Refining an antibody Fv against tubulin-specific chaperone A

The target was tubulin-specific chaperone A from Meyerozyma: MAPTKLEIKVNVVKRLLKESKLYDEEASDQEKALSDMKERHEDPYLIHKQEVLLKEAQMMITEIRKKVEDQRTNLAKYLDNYDGDEDTSEARALIGVN

The starting design was an antibody Fv: VH: QVQLQQSDAELVKPGASVKISCKASGYSFTSSRIHWAKQKPEQGLEWIGYINPRKGTAKYNEKFKGKATLTADKSSSTAYMQLNSLTSEDSAVYFCKRGLLGHWGQGTTLTVSS VL: DIQMTQSPASLSVSVGETVTITCRASENILNTLAWYQQKQGKSPQLLVYAASRLADGVPSRFSGSGSGTQYSLKINSLQSEDFGSYYCQHSFGDPWTFGGGTRLEIK

This is the structural model for those sequences.
Amino acid sequence: MAPTKLEIKVNVVKRLLKESKLYDEEASDQEKALSDMKERHEDPYLIHKQEVLLKEAQMMITEIRKKVEDQRTNLAKYLDNYDGDEDTSEARALIGVN
Amino acid sequence: QVQLQQSDAELVKPGASVKISCKASGYSFTSSRIHWAKQKPEQGLEWIGYINPRKGTAKYNEKFKGKATLTADKSSSTAYMQLNSLTSEDSAVYFCKRGLLGHWGQGTTLTVSS
Amino acid sequence: DIQMTQSPASLSVSVGETVTITCRASENILNTLAWYQQKQGKSPQLLVYAASRLADGVPSRFSGSGSGTQYSLKINSLQSEDFGSYYCQHSFGDPWTFGGGTRLEIK
Repeated sequence: MAPTKLEIKVNVVKRLLKESKLYDEEASDQEKALSDMKERHEDPYLIHKQEVLLKEAQMMITEIRKKVEDQRTNLAKYLDNYDGDEDTSEARALIGVN
Repeated sequence: QVQLQQSDAELVKPGASVKISCKASGYSFTSSRIHWAKQKPEQGLEWIGYINPRKGTAKYNEKFKGKATLTADKSSSTAYMQLNSLTSEDSAVYFCKRGLLGHWGQGTTLTVSS
Repeated sequence: DIQMTQSPASLSVSVGETVTITCRASENILNTLAWYQQKQGKSPQLLVYAASRLADGVPSRFSGSGSGTQYSLKINSLQSEDFGSYYCQHSFGDPWTFGGGTRLEIK
């Protein structure tokens, strides 16, 4: 059974939110690692390498958050004109309408 | 320099288990996930899963659940992949990889031979 | 699962030519696509990420493009060191999957 247009848009937002959580977690781990290394006064070369890794993670978070917002907006616009009979409660929760 | 050093090639019999290691250096081991991939000659790459070294939690490609077990040892900065119930289909080069944009290990060749 | 269809499977070309390799995703992957180069007996090396961003140290003759379900890697003015295998990989959701690869051989 092919997914409906509503199902596709909902699933895109759900995938992005799941990935965003994983990227947030990795960046948080890298921030903690960097903070601990600085507190211990570790080798400046190692601290620099950890800073590069943190910037990579932060860049990926920025990209994914932009995609999340774009796709939530896309879903919200689709819901504004929705006249079908599918349950829209999950979709409305994903765009922050309670 | 960030480096992932994998254990040496293995020659094993069908039905056995093997544990491949991936030792990380040049960065904080617990700050990134370690991913694993399988490459058979002439067949390309398959993602196996990852381990979160801080939490000790793993995520698997469904195809490899029950075949692979991913673990990590913080004290030695080493990730491990155990492969069970080996068959000739498990003969491949296995790679570990740090994070999304990161560095790959040099690969570990596994040969399962009767 | 999102499937990646890569073409061509192999290609024999001369130094100085321009090569284009394509990947087609079975669904929109929102530019979460990487390209890797793998030389014989070596591990893969990142060339491009986020569909079009060149990794550090990669020569400018490499470029990535595409969106949605259709992506390409272009190599302008092919050099002898560019032979090897090339793979695309998506990172849009679980599981991550690779294209079948392209073997690039120099005539």

Residues are numbered sequentially along each chain, not by an antibody convention. All structures and changes in binding were predicted by computation, and none was measured.

The Fv lay across a helical face of the target. Heavy-chain R33, R54 and K55 formed salt bridges with an acidic patch made of target E25, E26 and D29, while CDR-H1 also reached target Q30, Q50 and L53. The light chain rested against target R15, L16 and E19. Each trial altered the best design so far, called the parent sequence.

1. The heavy-chain Y50R variant's predicted affinity stayed about level with that of the parent sequence. Tyrosine and arginine at this CDR-H2 position both merely grazed target L22, so little was exchanged, although heavy-chain R33 lost its packing against that leucine.

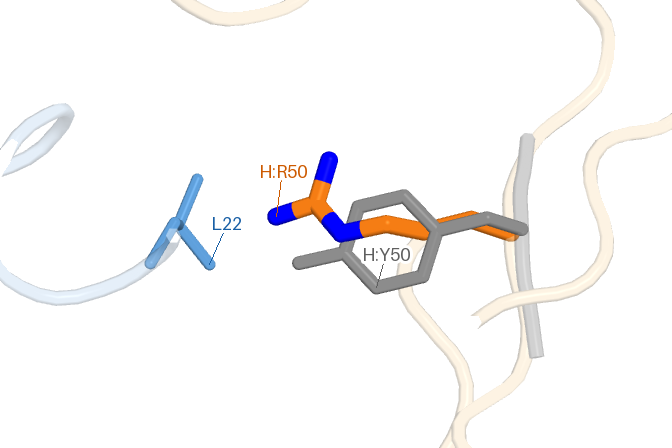
Heavy-chain Y50R beside target L22, with the old side chain gray, the new one orange and target residues blue. Here and below, any dashes link polar atoms that lie close in one sampled model; the text follows the consensus of the predictions, so the two can differ.

2. The heavy-chain S32Y variant's modelled grip was far looser than before. The serine in CDR-H1 had hydrogen-bonded to target Q30, and with tyrosine no reliable binding arrangement emerged. The ring was probably too bulky for this close polar contact.

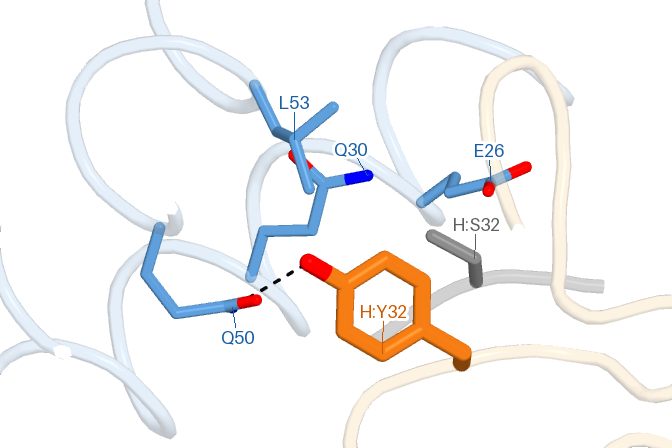
Heavy-chain S32Y with target E26, Q30, Q50 and L53.

3. Introducing heavy-chain K59R left the predicted affinity essentially unchanged. Arginine added packing against target K18, but kept a positive charge in CDR-H2 beside that lysine, so any repulsion presumably remained. Heavy-chain R33 again lost its packing on target L22.

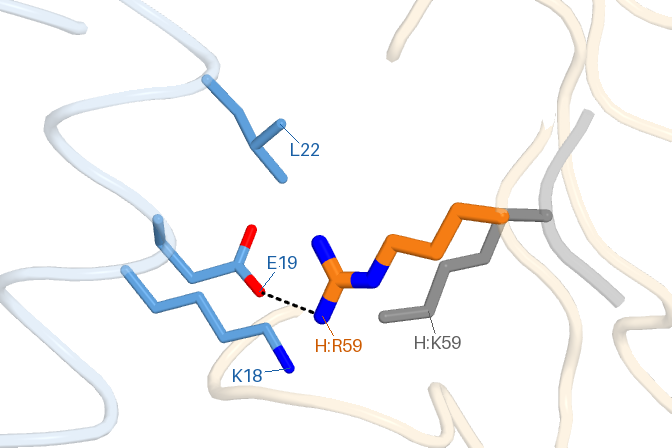
Heavy-chain K59R with target K18, E19 and L22.

4. The heavy-chain R33S variant's computed affinity sank far below that of the parent sequence. This CDR-H1 arginine had lain against target L22 and formed salt bridges with E25 and E26. The variant could not be placed with confidence, perhaps because serine was too short to fill the space beside the leucine.

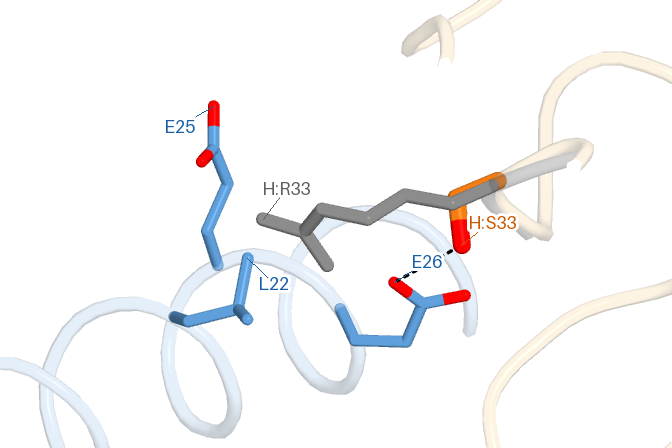
Heavy-chain R33S with target L22, E25 and E26.

5. With heavy-chain R33I + light-chain G93K, the predicted grip was looser than before. The Fv shifted to a different pose, in which I33 met target N81 and D83 instead of L22, E25 and E26. In CDR-L3, the backbone hydrogen bond from G93 to target E19 disappeared, and lysine found no steady partner. Either replacement could have caused the shift.

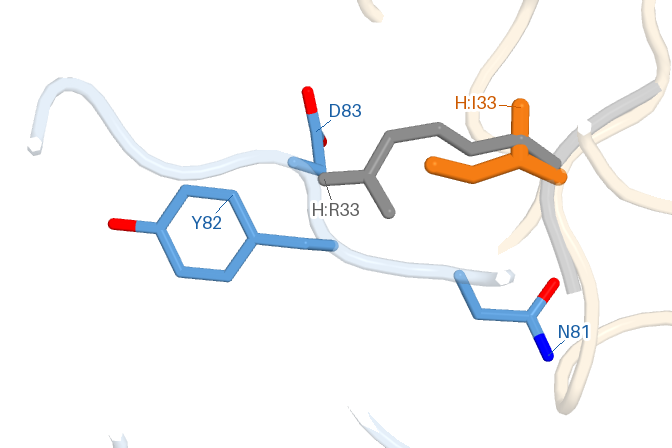
Heavy-chain R33I with target N81, Y82 and D83, the parent binder superimposed on the variant's pose.

6. Introducing heavy-chain N52R greatly increased the predicted affinity. The asparagine in CDR-H2 had only brushed target D29, whereas arginine packed against E25 and formed salt bridges with both E25 and D29. Its length and charge apparently suited these acids, which lay about one helical turn apart, well enough to outweigh the loss of the bridge from heavy-chain K55 to E25. This variant became the parent sequence.

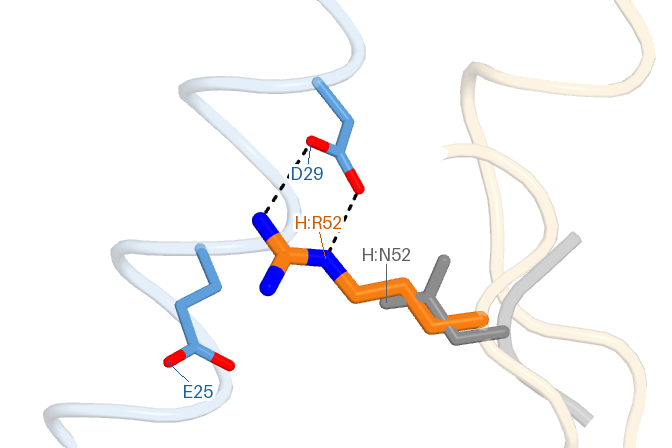
Heavy-chain N52R with target E25 and D29.

7. The heavy-chain Y27R variant's computed affinity fell far below that of the parent sequence. The tyrosine in CDR-H1 had packed against target L53, and no dependable pose was found without it. A flexible, charged side chain was probably a poor substitute for a ring that covered the leucine and may also have supported the loop.

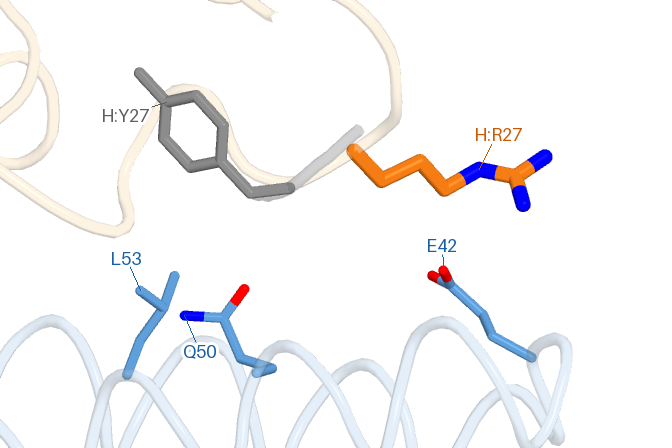
Heavy-chain Y27R with target E42, Q50 and L53, the variant superimposed on the parent's pose.

8. With heavy-chain R33L + R54Y, the modelled grip was about as tight as before. L33 gave up the salt bridges to target E25 and E26 but still packed on L22 and made a backbone hydrogen bond to E26. In CDR-H2, Y54 lay against target D29 and K32 without the former bridge to D29. With R52 present, a charge at position 33 thus seemed dispensable.

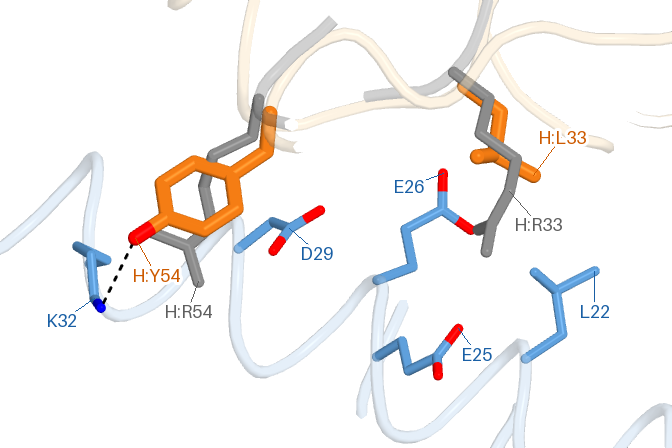
Heavy-chain R33L + R54Y with target L22, E25, E26, D29 and K32.

9. Introducing heavy-chain Y27E + light-chain G93I greatly decreased the predicted affinity and left the pose uncertain. Glutamate removed the ring that had covered target L53, while isoleucine added bulk where glycine had skimmed target R15 and E19. The result was consistent with trial 7, but the two effects could not be separated.

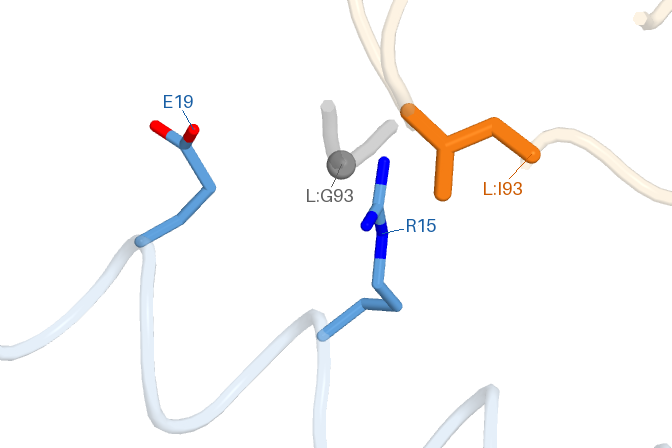
Light-chain G93I with target R15 and E19.

10. The heavy-chain R98F variant's predicted affinity stayed near that of the parent sequence. Phenylalanine in CDR-H3 preserved the packing on target L53 but lost the salt bridge to E56. New contacts may have compensated: heavy-chain S32 hydrogen-bonded to target E26, and light-chain W96 packed on target L22.

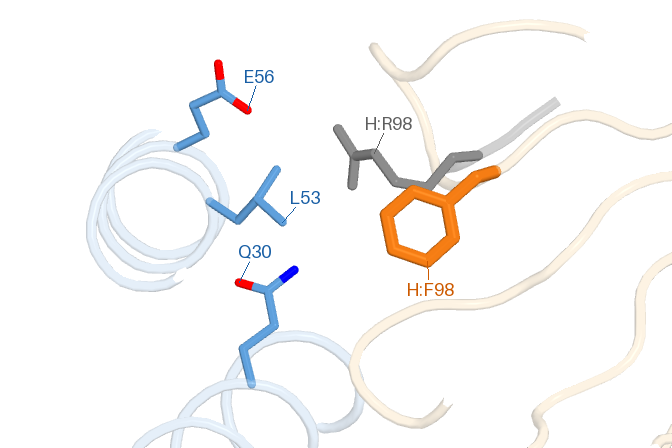
Heavy-chain R98F with target Q30, L53 and E56.

11. The heavy-chain Y50V variant's computed grip was looser than before. In this parent sequence Y50 packed on target L22. Valine made no steady contact, and heavy-chain R33 also lost its hold on that leucine. Since arginine had been tolerated in trial 1, reach probably mattered more here than aromaticity.

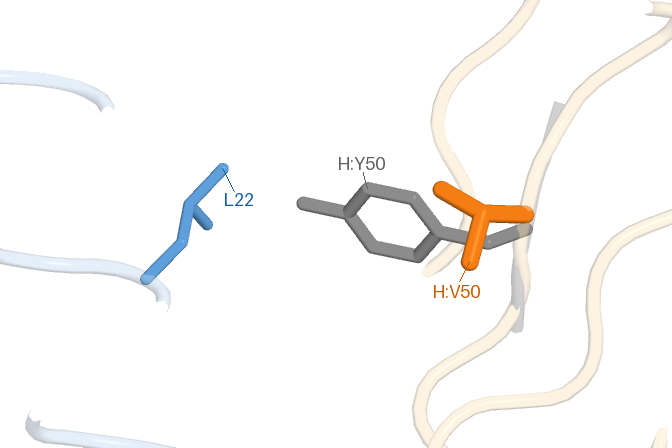
Heavy-chain Y50V beside target L22.

12. Introducing heavy-chain R33L + light-chain F92I increased the predicted affinity. L33 packed on target L22 and E26, giving up the arginine's salt bridges and hydrogen bond. In CDR-L3, I92 kept only target L16 from the phenylalanine's contacts with V12, R15 and L16. Light-chain W96 gained packing on target E19 and L22 and a hydrogen bond to E19, while contacts with target L53, M59 and K67 were lost elsewhere. A closer fit around L22 may explain the gain, though neither replacement was tested alone. Both were carried forward in the new parent sequence.

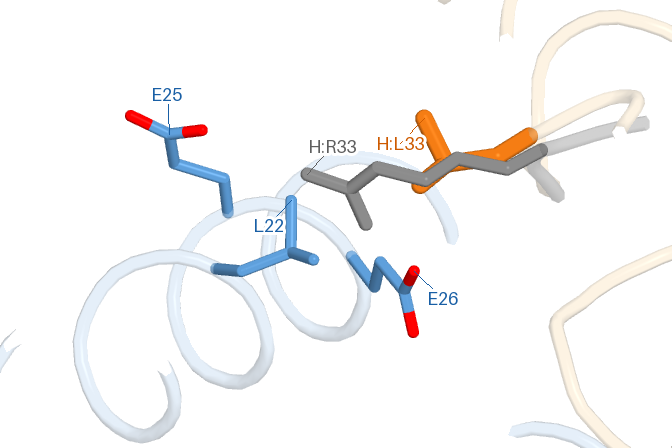
Heavy-chain R33L with target L22, E25 and E26.

13. The heavy-chain S31D + R54Y variant's predicted affinity dropped far below that of the parent sequence, and no convincing pose remained. S31 in CDR-H1 had packed on target Q30 and hydrogen-bonded to Q50, and R54 had bridged to target D29. Adding a negative charge while removing a positive one probably suited this acidic region poorly.

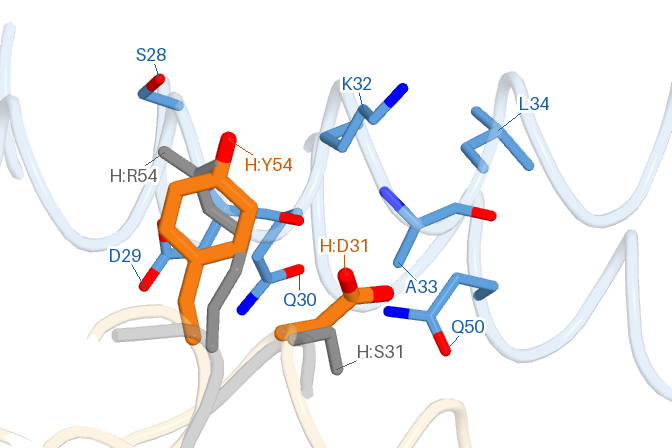
Heavy-chain S31D + R54Y with target S28, D29, Q30, K32, A33, L34 and Q50, the variant superimposed on the parent's pose.

14. With heavy-chain Y50R + R54Y, the modelled grip was hardly tighter or looser than before. R50 retained the packing on target L22, and Y54 retained that on D29 and K32 but could form no salt bridge. Heavy-chain R98 gained a bridge to target E56, whereas light-chain W96 lost its contacts with target E19 and L22.

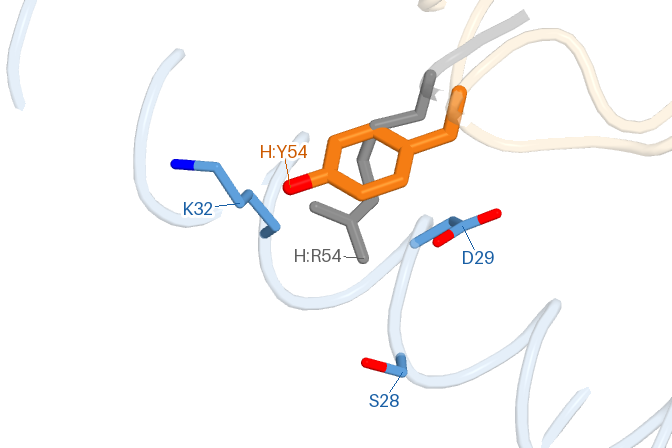
Heavy-chain R54Y with target S28, D29 and K32.

15. Introducing heavy-chain R54Y alone decreased the predicted affinity. Tyrosine packed on target D29 and K32 as arginine had, so the missing salt bridge to D29 was the likely cost. The accompanying replacements may therefore have offset this loss in trials 8 and 14, and S31D had probably deepened it in trial 13.

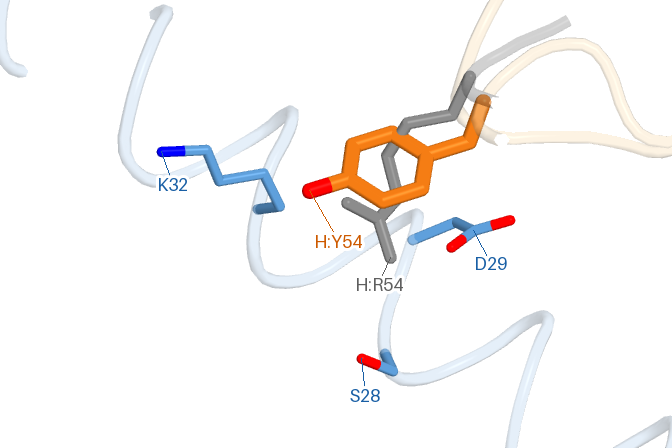
Heavy-chain R54Y as a single replacement, with target S28, D29 and K32.

16. The heavy-chain S28T variant's computed affinity stayed roughly level with that of the parent sequence. This CDR-H1 position still hydrogen-bonded to target Q50, as the serine had through a backbone contact. Threonine added packing against target A33, evidently too little to matter.

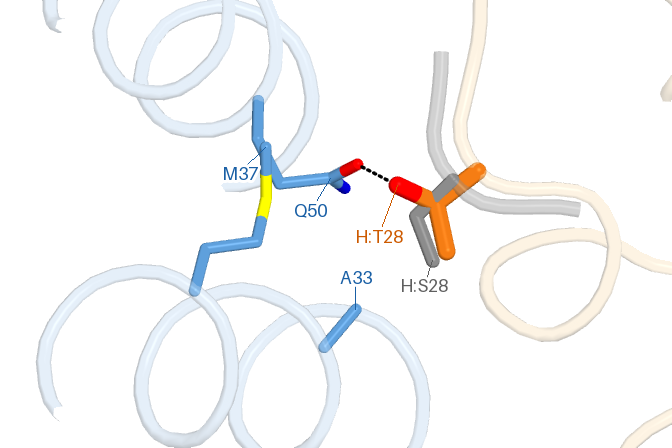
Heavy-chain S28T with target A33, M37 and Q50.

17. The light-chain L30F variant's predicted grip was far looser than before. The leucine in CDR-L1 had nestled against target V12, L16 and Q71. Phenylalanine kept V12 and Q71 and gained packing and a backbone hydrogen bond at K67, but lost L16. The rigid ring may have fitted this hydrophobic site badly, although the contacts alone did not explain so large a drop.

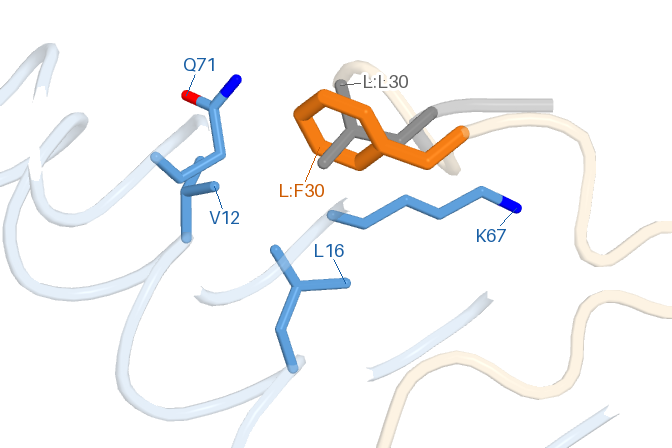
Light-chain L30F with target V12, L16, K67 and Q71.

18. Introducing light-chain D94G left the predicted affinity about the same. The aspartate in CDR-L3 had only glanced off target E19, and glycine made no steady contact, suggesting that this side chain contributed little.

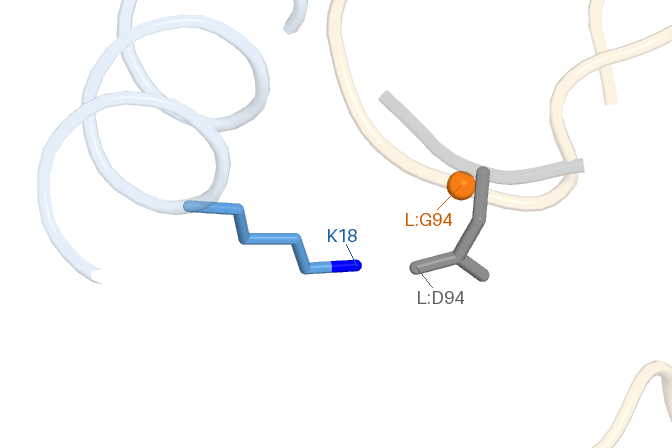
Light-chain D94G with target K18.

The best design came from trial 12 and combined heavy-chain R33L + N52R with light-chain F92I: VH: QVQLQQSDAELVKPGASVKISCKASGYSFTSSLIHWAKQKPEQGLEWIGYIRPRKGTAKYNEKFKGKATLTADKSSSTAYMQLNSLTSEDSAVYFCKRGLLGHWGQGTTLTVSS VL: DIQMTQSPASLSVSVGETVTITCRASENILNTLAWYQQKQGKSPQLLVYAASRLADGVPSRFSGSGSGTQYSLKINSLQSEDFGSYYCQHSIGDPWTFGGGTRLEIK

Its interface was modelled with confidence, and its predicted affinity was far above that of the starting design.

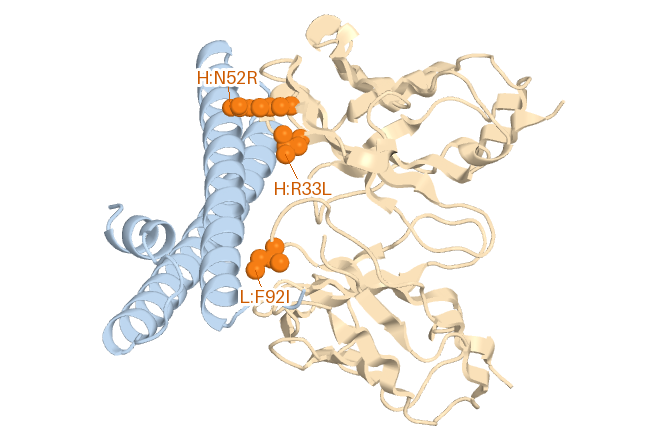
The final complex, with the target pale blue, the binder pale orange and side chains that differ from the start as orange spheres.

The predictions favored long, positive side chains facing target E25 and D29, supplied by heavy-chain R52 and R54. Around target L22 they favored enough reach and nonpolar surface to pack closely, as with heavy-chain L33 and Y50 and light-chain W96. The hydrophobic contacts on either side were best served by heavy-chain Y27 against target L53 and by aliphatic light-chain L30 and I92 against target L16. Small residues suited the close approaches at heavy-chain S31 and S32 and, less certainly, light-chain G93.

The models argued against short side chains at heavy-chain positions 33 and 50, a charge at heavy-chain 27, and rings at heavy-chain 32 or light-chain 30. They also disfavored removing the positive charge at heavy-chain 54 on its own, or together with adding an acid at heavy-chain 31.